# Substitutions in a minibinder against an MmcQ/YjbR family protein

The target is an MmcQ/YjbR family DNA-binding protein from Caulobacteraceae.

Target sequence: MPVSPADARRLAAALPDVVDASSDRALNFQIDGKGFAWSWNERVHPKKPRVPRLDILAVRCPKDEKGPLQFANPEAFVQDPHYADYGAVVVRLDAIDEADLAELLAQGRESLLAAKRRPGGARTRRSPATR

Starting minibinder: DEILEILENLDPDEYEPEELYEILEYLVNEFEAEYGGKINSASFNRQIKYFRRMLRNILELILAGGSSEEIKELLKIFLKYFIKFVRRVLRRLA

Predicted starting complex, target first:
């Protein structure tokens, strides 16, 4: 069954301490005031700003896990060069099952929390979606 | 490490796809058995799940009579990612 944006919000809300900061136009799931999953911003026209998609979600993911994760379910993920060297994967909600999305969201949350515990402080990178 | 040495000397072109599949499945199981408890990390466990899912997908293609060339190519991609994963785990434990 395809996952709807409402399903994604329900799954994110099931995770501990997650705040659903979504709007009518864009999903945004946060922990400690920082986003770990957000609506992917599509480049529709090369000379215009990207626009958010409710049906495609970016989720934080450690860089070394992206290859194995995406190769294990290649039809679900979008390859966006904007994200090539960034710690996130881009998933189509209509191509991933609910159990896989739940696990993806959980690891996104864990990845953000782990980054806060690293030596050298919690330097947060700006999401490509905010450029 | 014996698993890494096997992986680094493995020539995929010397094996039929089914043989290569069985070798790689064995090595995933052995690597998890030897290092899973030592590393004890969520990231390790997630990556083992991803590798097992890759293998399940490849097995399904084998059983459906898929192209030997396509199956071999998928197994080579698996091997590339798995070698990197094994190296990272061993480096972390060193």

All structures and binding outcomes here are computed predictions, not assay results.

## Trial 1

R53E and L74N changed both of the binder's contact helices. In helix 3, Arg53 had formed a salt bridge with the target's Asp100, hydrogen-bonded to its Ala72 backbone and packed against Ala72 and Asn73. In helix 4, Leu74 had touched the target's Phe71.

The pair was expected to reduce affinity. The pose changed, and neither new residue kept a steady contact. Glutamate may have been repelled by the target's Asp100, though either substitution could have contributed.

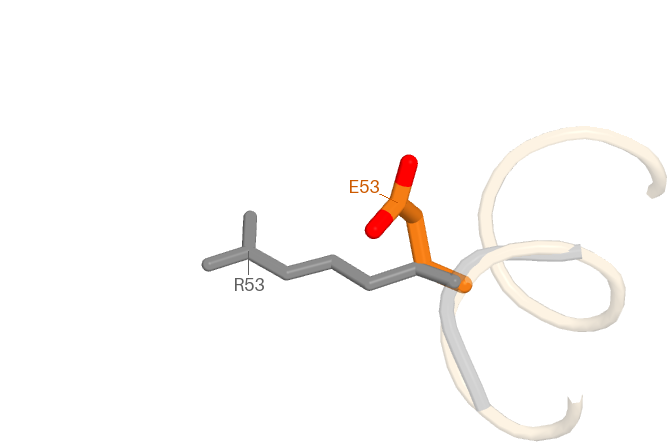
R53E with the old binder overlaid on the new pose, in the close-up colours of gray for old side chains, orange for new and blue for target residues, none of which lies near enough to appear here. Throughout, dashed lines are the polar contacts of just the one model drawn; a bond that most other predictions lack is treated as absent in the text.

## Trial 2

K49P replaced a helix 3 lysine that grazed the target's Glu103. Y81W enlarged a helix 4 tyrosine lying against the target's Gly67, Pro68 and Phe71.

Predicted binding was weaker. Pro49 made no stable contact, Trp81 no longer reached the target's Phe71, and the binder's Arg53 lost its backbone hydrogen bond. Proline lacks the amide hydrogen a helix needs, so local distortion was plausible.

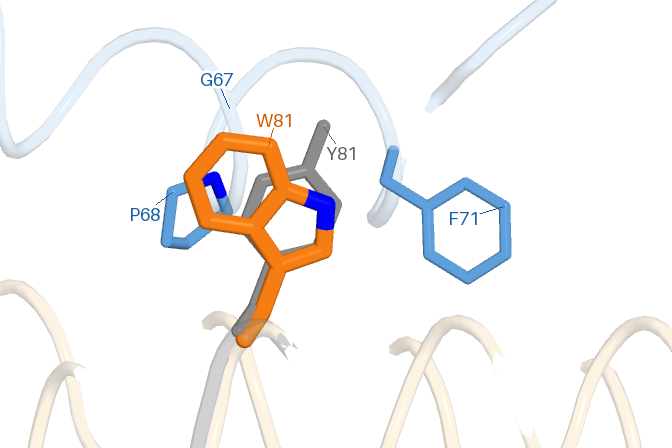
Y81W beside the target's Gly67, Pro68 and Phe71.

## Trial 3

S43V removed a helix 3 hydroxyl that hydrogen-bonded to the target's Glu65, while R53K kept the positive charge facing its Asp100.

This variant was predicted to bind more weakly. Val43 only brushed the target's Glu65, and Lys53 kept just the packing against its Ala72. The binder's Gln47 gained contact with target Pro68, but Tyr81 lost target Phe71. Charge alone apparently could not reproduce the contacts of arginine's longer, forked side chain.

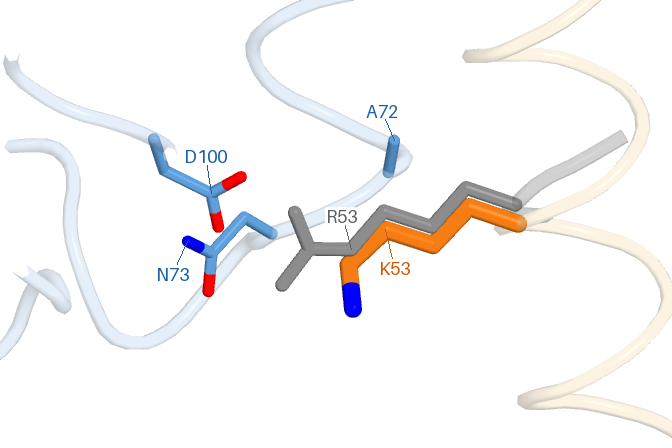
R53K with the target's Ala72, Asn73 and Asp100.

## Trial 4

Y50W and M54E altered the middle of helix 3. Tyr50 had rested on the target's Pro68 and Leu69, and Met54 on its Pro68, Phe71 and Ala72.

Together they were computed to be strongly unfavorable, and no reliable pose emerged. Burying a carboxylate against nonpolar residues was probably costly, and tryptophan may have added crowding.

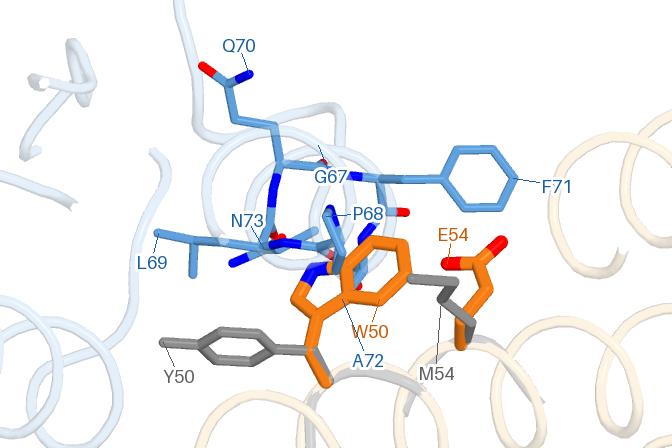
Y50W and M54E overlaid on the lead's pose, with target residues Gly67 through Asn73.

## Trial 5

Q47R replaced a helix 3 glutamine that lay against the target's Glu65. F78Y added a hydroxyl to a helix 4 ring at the edge of the target's Phe71.

Predicted binding was far weaker, and the binder could not be placed with confidence. Arginine might have been expected to suit the acidic neighborhood, but its effect could not be separated from the tyrosine's.

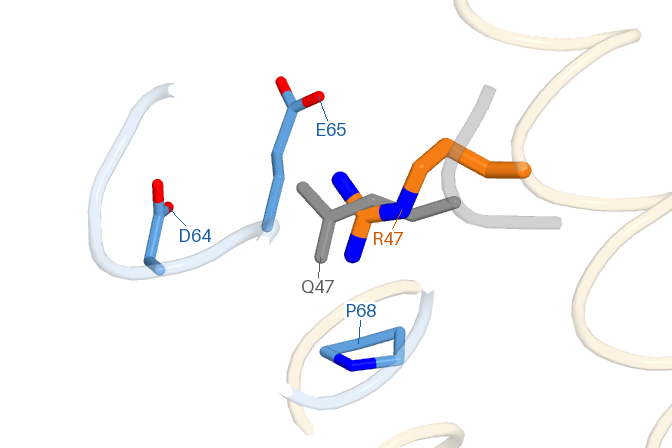
Q47R near the target's Asp64, Glu65 and Pro68.

## Trial 6

S43N lengthened the binder's hydrogen-bond partner for target Glu65. Y81M removed the ring covering the target's Gly67, Pro68 and Phe71.

The combination was expected to reduce affinity sharply and gave no dependable pose. Methionine may have lacked tyrosine's flat packing surface, or asparagine may have fitted serine's space poorly.

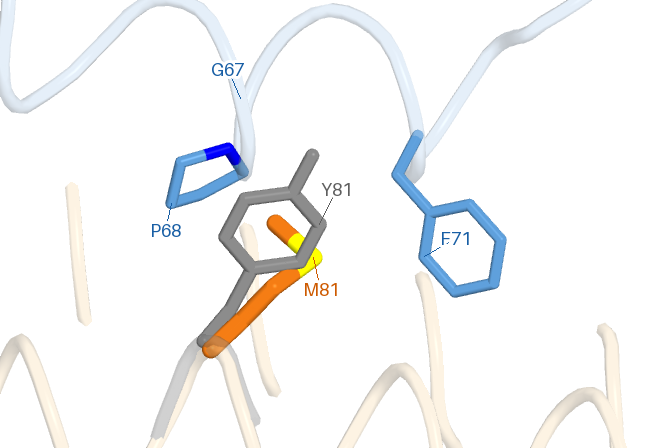
Y81M overlaid on the lead's pose, with the target's Gly67, Pro68 and Phe71.

## Trial 7

M54E was paired with L74M, changing two binder residues that both touched the target's Phe71.

The variant was predicted to bind much more weakly, with its placement uncertain. Leucine to methionine is a mild change, so suspicion fell again on the charge at position 54, although M54E was never tested alone.

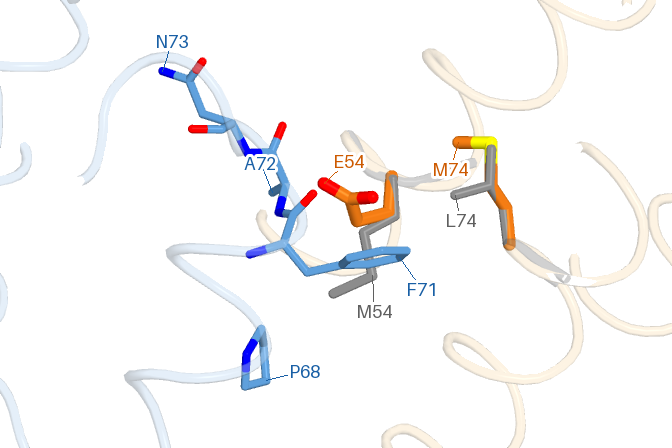
M54E and L74M overlaid on the lead's pose, with the target's Pro68, Phe71, Ala72 and Asn73.

## Trial 8

R46Y replaced a helix 3 arginine that formed salt bridges with the target's Glu65 and Glu110 and leaned on its Gln107. Further along that helix, N57L removed an amide hydrogen-bonded to the target's Ala72 backbone.

These substitutions were computed to be highly unfavorable, leaving no trustworthy pose. Tyrosine cannot form salt bridges and leucine's side chain cannot hydrogen-bond, so either loss could have mattered.

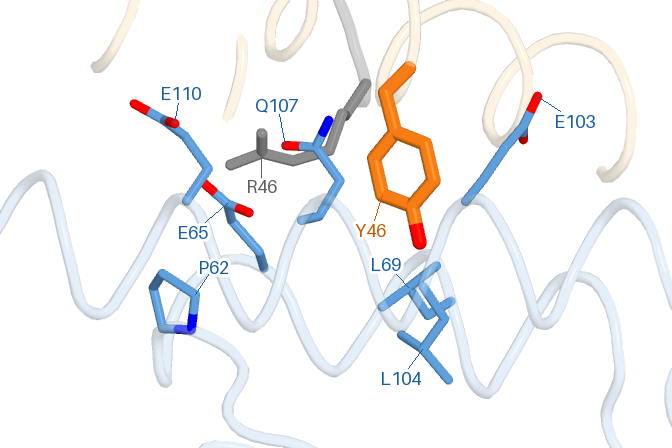
R46Y among target residues including Glu65, Gln107 and Glu110.

## Trial 9

A42L enlarged a helix 3 alanine that just reached the target's Glu110, and L74I reshaped the leucine against its Phe71.

Predicted binding was essentially unchanged, so the starting design remained the current lead. Leu42 packed against the target's Glu110 and Ile74 still met its Phe71. Nonpolar contact with a charged residue probably offered little.

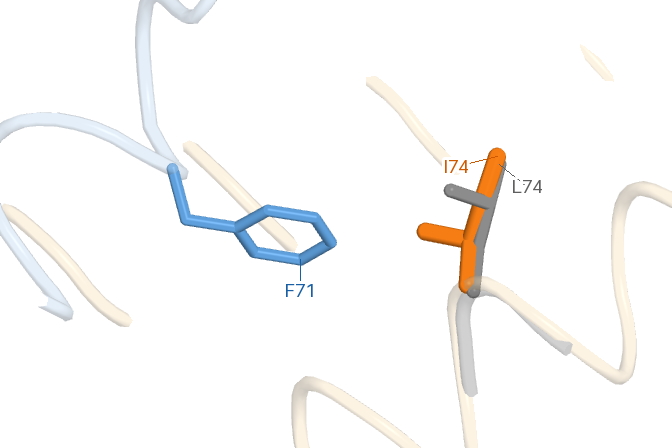
L74I next to the target's Phe71.

## Trial 10

Y50F took the hydroxyl off the ring resting on target Pro68 and Leu69, while F78Y added one to the ring skirting target Phe71.

These small changes were expected to reduce affinity greatly, and no confident structure resulted. The contacts did not explain so large an effect, but F78Y had now appeared in two such variants.

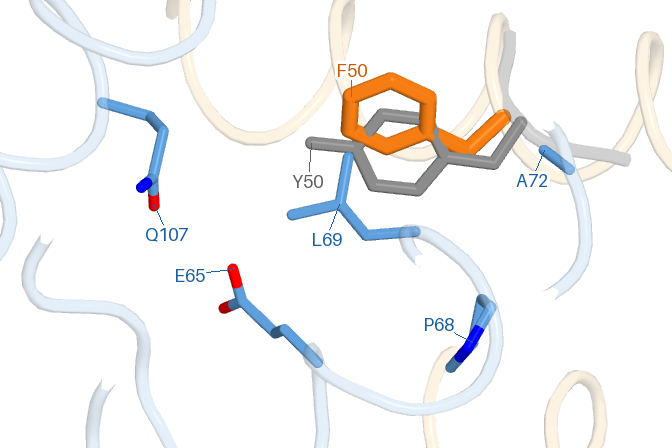
Y50F with the target's Glu65, Pro68, Leu69, Ala72 and Gln107.

## Trial 11

F78A, on its own, removed the binder ring that only grazed the target's Phe71.

It was computed to be favorable and became the current lead. Ala78 was also only marginally in contact, so no new interaction explained the gain. A smaller residue may have let its neighbors settle better, which would also fit the results with tyrosine.

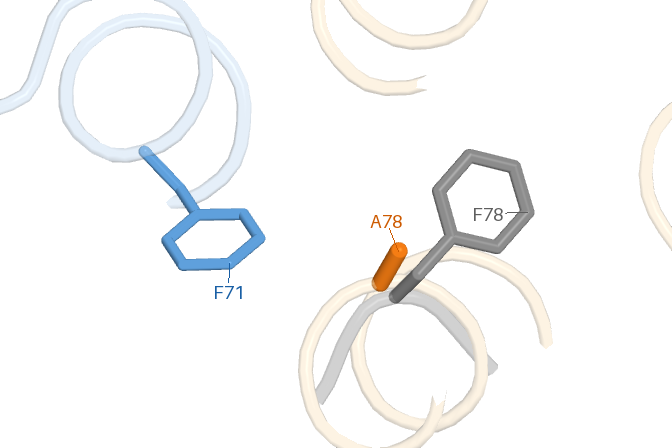
F78A beside the target's Phe71.

## Trial 12

S43Y replaced the serine bonded to the target's Glu65, and R53V replaced the arginine engaging its Ala72, Asn73 and Asp100.

Predicted binding fell far below that of the current lead, with no reliable pose. Valine could supply neither of arginine's polar interactions, and tyrosine was probably too bulky for position 43.

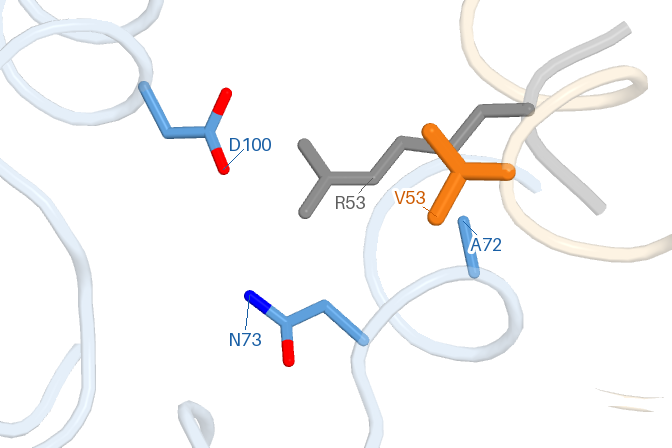
R53V with the target's Ala72, Asn73 and Asp100.

## Trial 13

M54I put a branched side chain against the target's Pro68, Phe71 and Ala72. R88N shortened a helix 4 arginine that packed against the target's Asp64 and formed a salt bridge with it.

The variant was predicted to bind more tightly and became the current lead. Ile54 kept methionine's partners, while Asn88 scarcely reached the target's Asp64. The less flexible isoleucine may have packed at lower entropic cost, but neither substitution was isolated. The salt bridge from position 88 appeared dispensable.

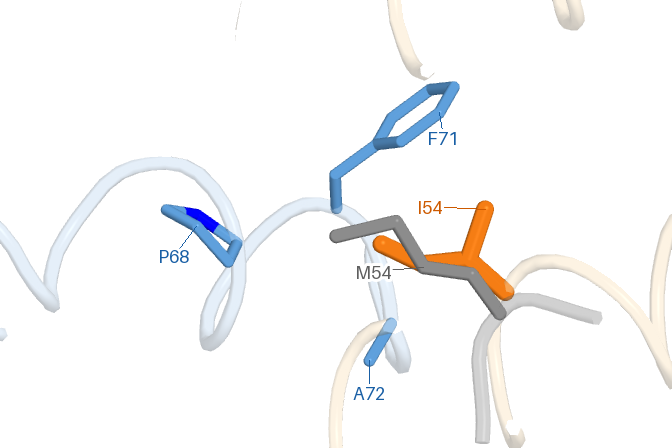
M54I against the target's Pro68, Phe71 and Ala72.

## Trial 14

A42R and S43Y enlarged adjacent binder residues, the alanine near target Glu110 and the serine bonded to target Glu65.

The pair was computed to be very unfavorable, even though Arg42 gained a salt bridge with the target's Glu110. Tyr43 touched the target's Glu65 without hydrogen-bonding. The binder's Gln47 lost both its packing on that glutamate and a hydrogen bond it had by now formed with target Asp64, suggesting that added bulk disturbed the fit.

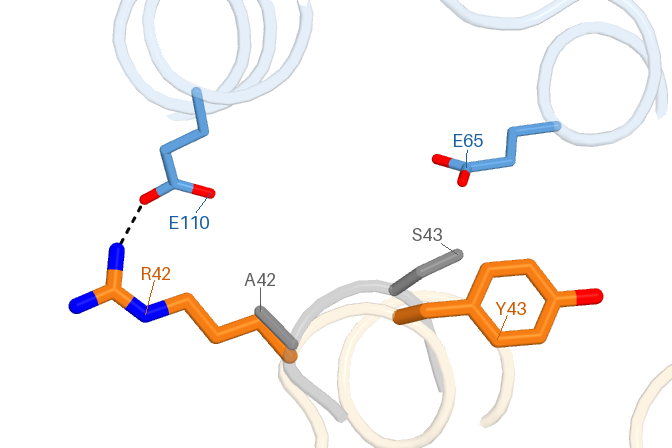
S43Y and A42R with the target's Glu65 and Glu110.

## Trial 15

S43R alone exchanged the hydroxyl bonded to the target's Glu65 for a long, positive side chain.

It was expected to reduce affinity substantially. Arg43 formed salt bridges with the target's Asp64 and Glu65 and touched its Pro62, yet the binder's Gln47 again lost its hydrogen bond. Serine's compact geometry seemed to matter more than complementary charge.

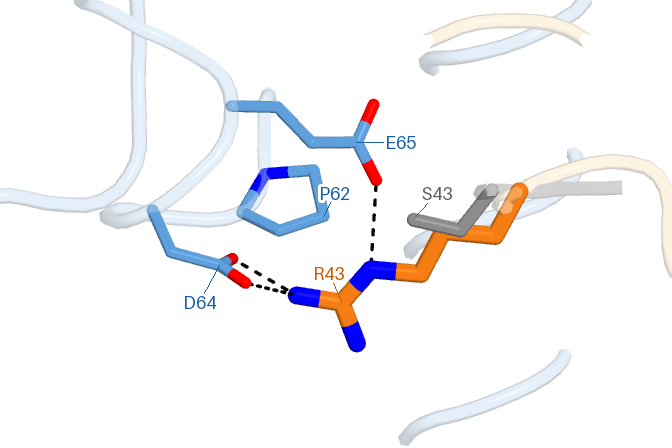
S43R with the target's Pro62, Asp64 and Glu65.

## Trial 16

Q47M replaced the glutamine that hydrogen-bonded to the target's Asp64 and lay against its Glu65. L74A trimmed the leucine on target Phe71.

Predicted binding stayed about level, and the current lead was kept. Met47 gave up the hydrogen bond but packed against the target's Glu65 and Pro68, while Ala74 nearly lost touch with its Phe71. A gain and a loss may have cancelled.

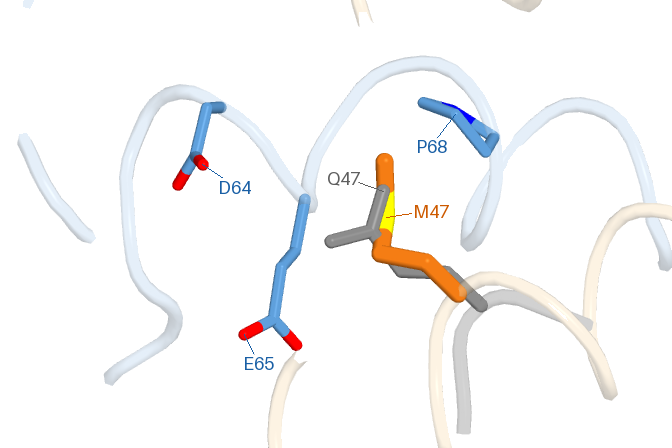
Q47M with the target's Asp64, Glu65 and Pro68.

## Trial 17

K49S removed a lysine that, in the current lead, formed a salt bridge with the target's Glu103. Y81D replaced the ring over the target's Gly67, Pro68 and Phe71.

This design was predicted to bind far more weakly and had no well-defined pose. Aspartate probably suited that nonpolar surface poorly, and the lost salt bridge may have added to the cost.

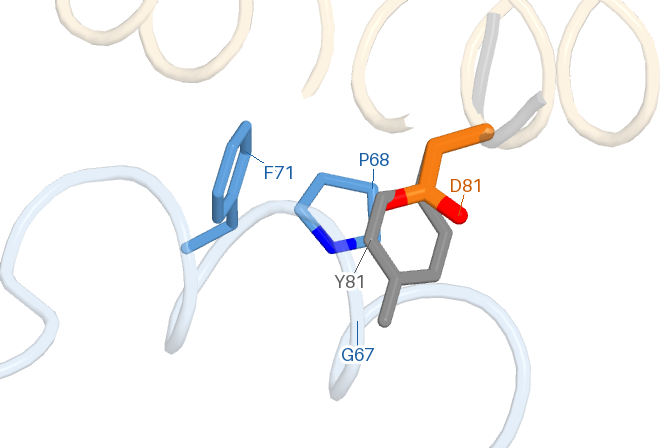
Y81D overlaid on the lead's pose, with the target's Gly67, Pro68 and Phe71.

## Trial 18

Q47M again replaced the glutamine beside target Asp64 and Glu65, this time with L74K at the leucine touching target Phe71.

Predicted binding was stronger, making this the current lead. Met47 packed as in trial 16, and Lys74 kept contact with the target's Phe71. Only position 74 differed between those two variants, so lysine was favored over alanine, perhaps because its carbon chain covered the ring while its charge stayed in water.

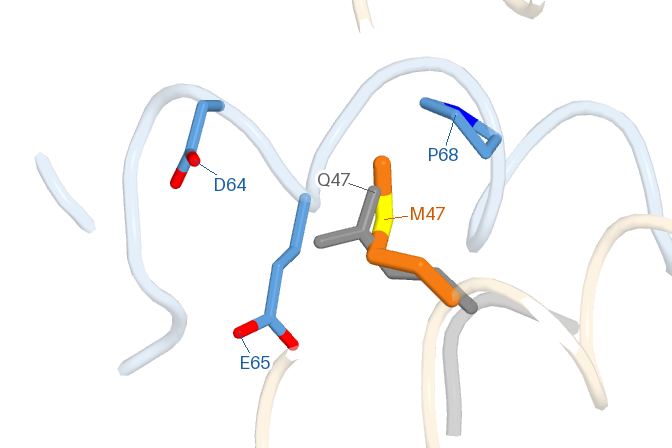
Q47M alongside the target's Asp64, Glu65 and Pro68.

## What the target wants from a binder

The best design carried Q47M, M54I, L74K, F78A and R88N. It had a confidently modelled interface and was predicted to bind much more tightly than the starting design.

Final sequence: DEILEILENLDPDEYEPEELYEILEYLVNEFEAEYGGKINSASFNRMIKYFRRILRNILELILAGGSSEEIKEKLKIALKYFIKFVRNVLRRLA

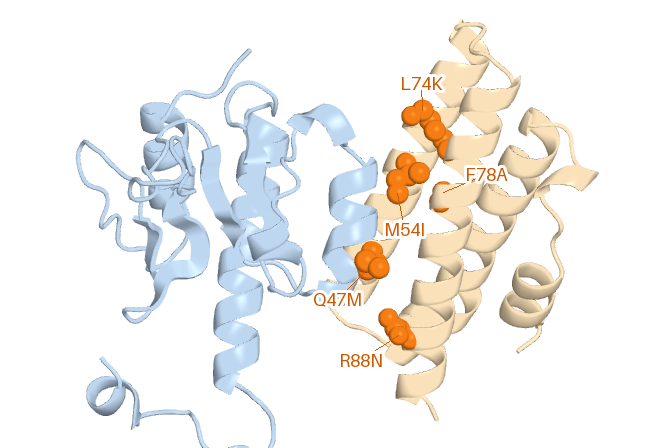
The final complex, with the target pale blue, the binder pale orange and the substituted side chains as orange spheres.

The predictions favored a nonpolar center over the target's helical stretch from Gly67 to Ala72. The binder covered it with aromatic Tyr50, Phe51 and Tyr81 and aliphatic Met47, Ile54 and Ile77. Position 74 accepted several side chains long enough to reach the target's Phe71, while position 78 did best small.

Around that center, the favored design met the target's acidic residues with positive ones: binder Arg46 with Glu65 and Glu110, Lys49 with Glu103, Arg53 with Asp100, and Arg92 with Asp64. The binder's Arg53 and Asn57 hydrogen-bonded to the target's Ala72 backbone, and its small Ser43 to Glu65.

The predictions argued against replacing Ser43, even to gain salt bridges. On the less direct evidence of paired substitutions, they also disfavored acidic residues at binder positions 54 and 81, tyrosine at 78, proline within helix 3, and giving up Arg46, Tyr50, Arg53, Asn57 or Tyr81.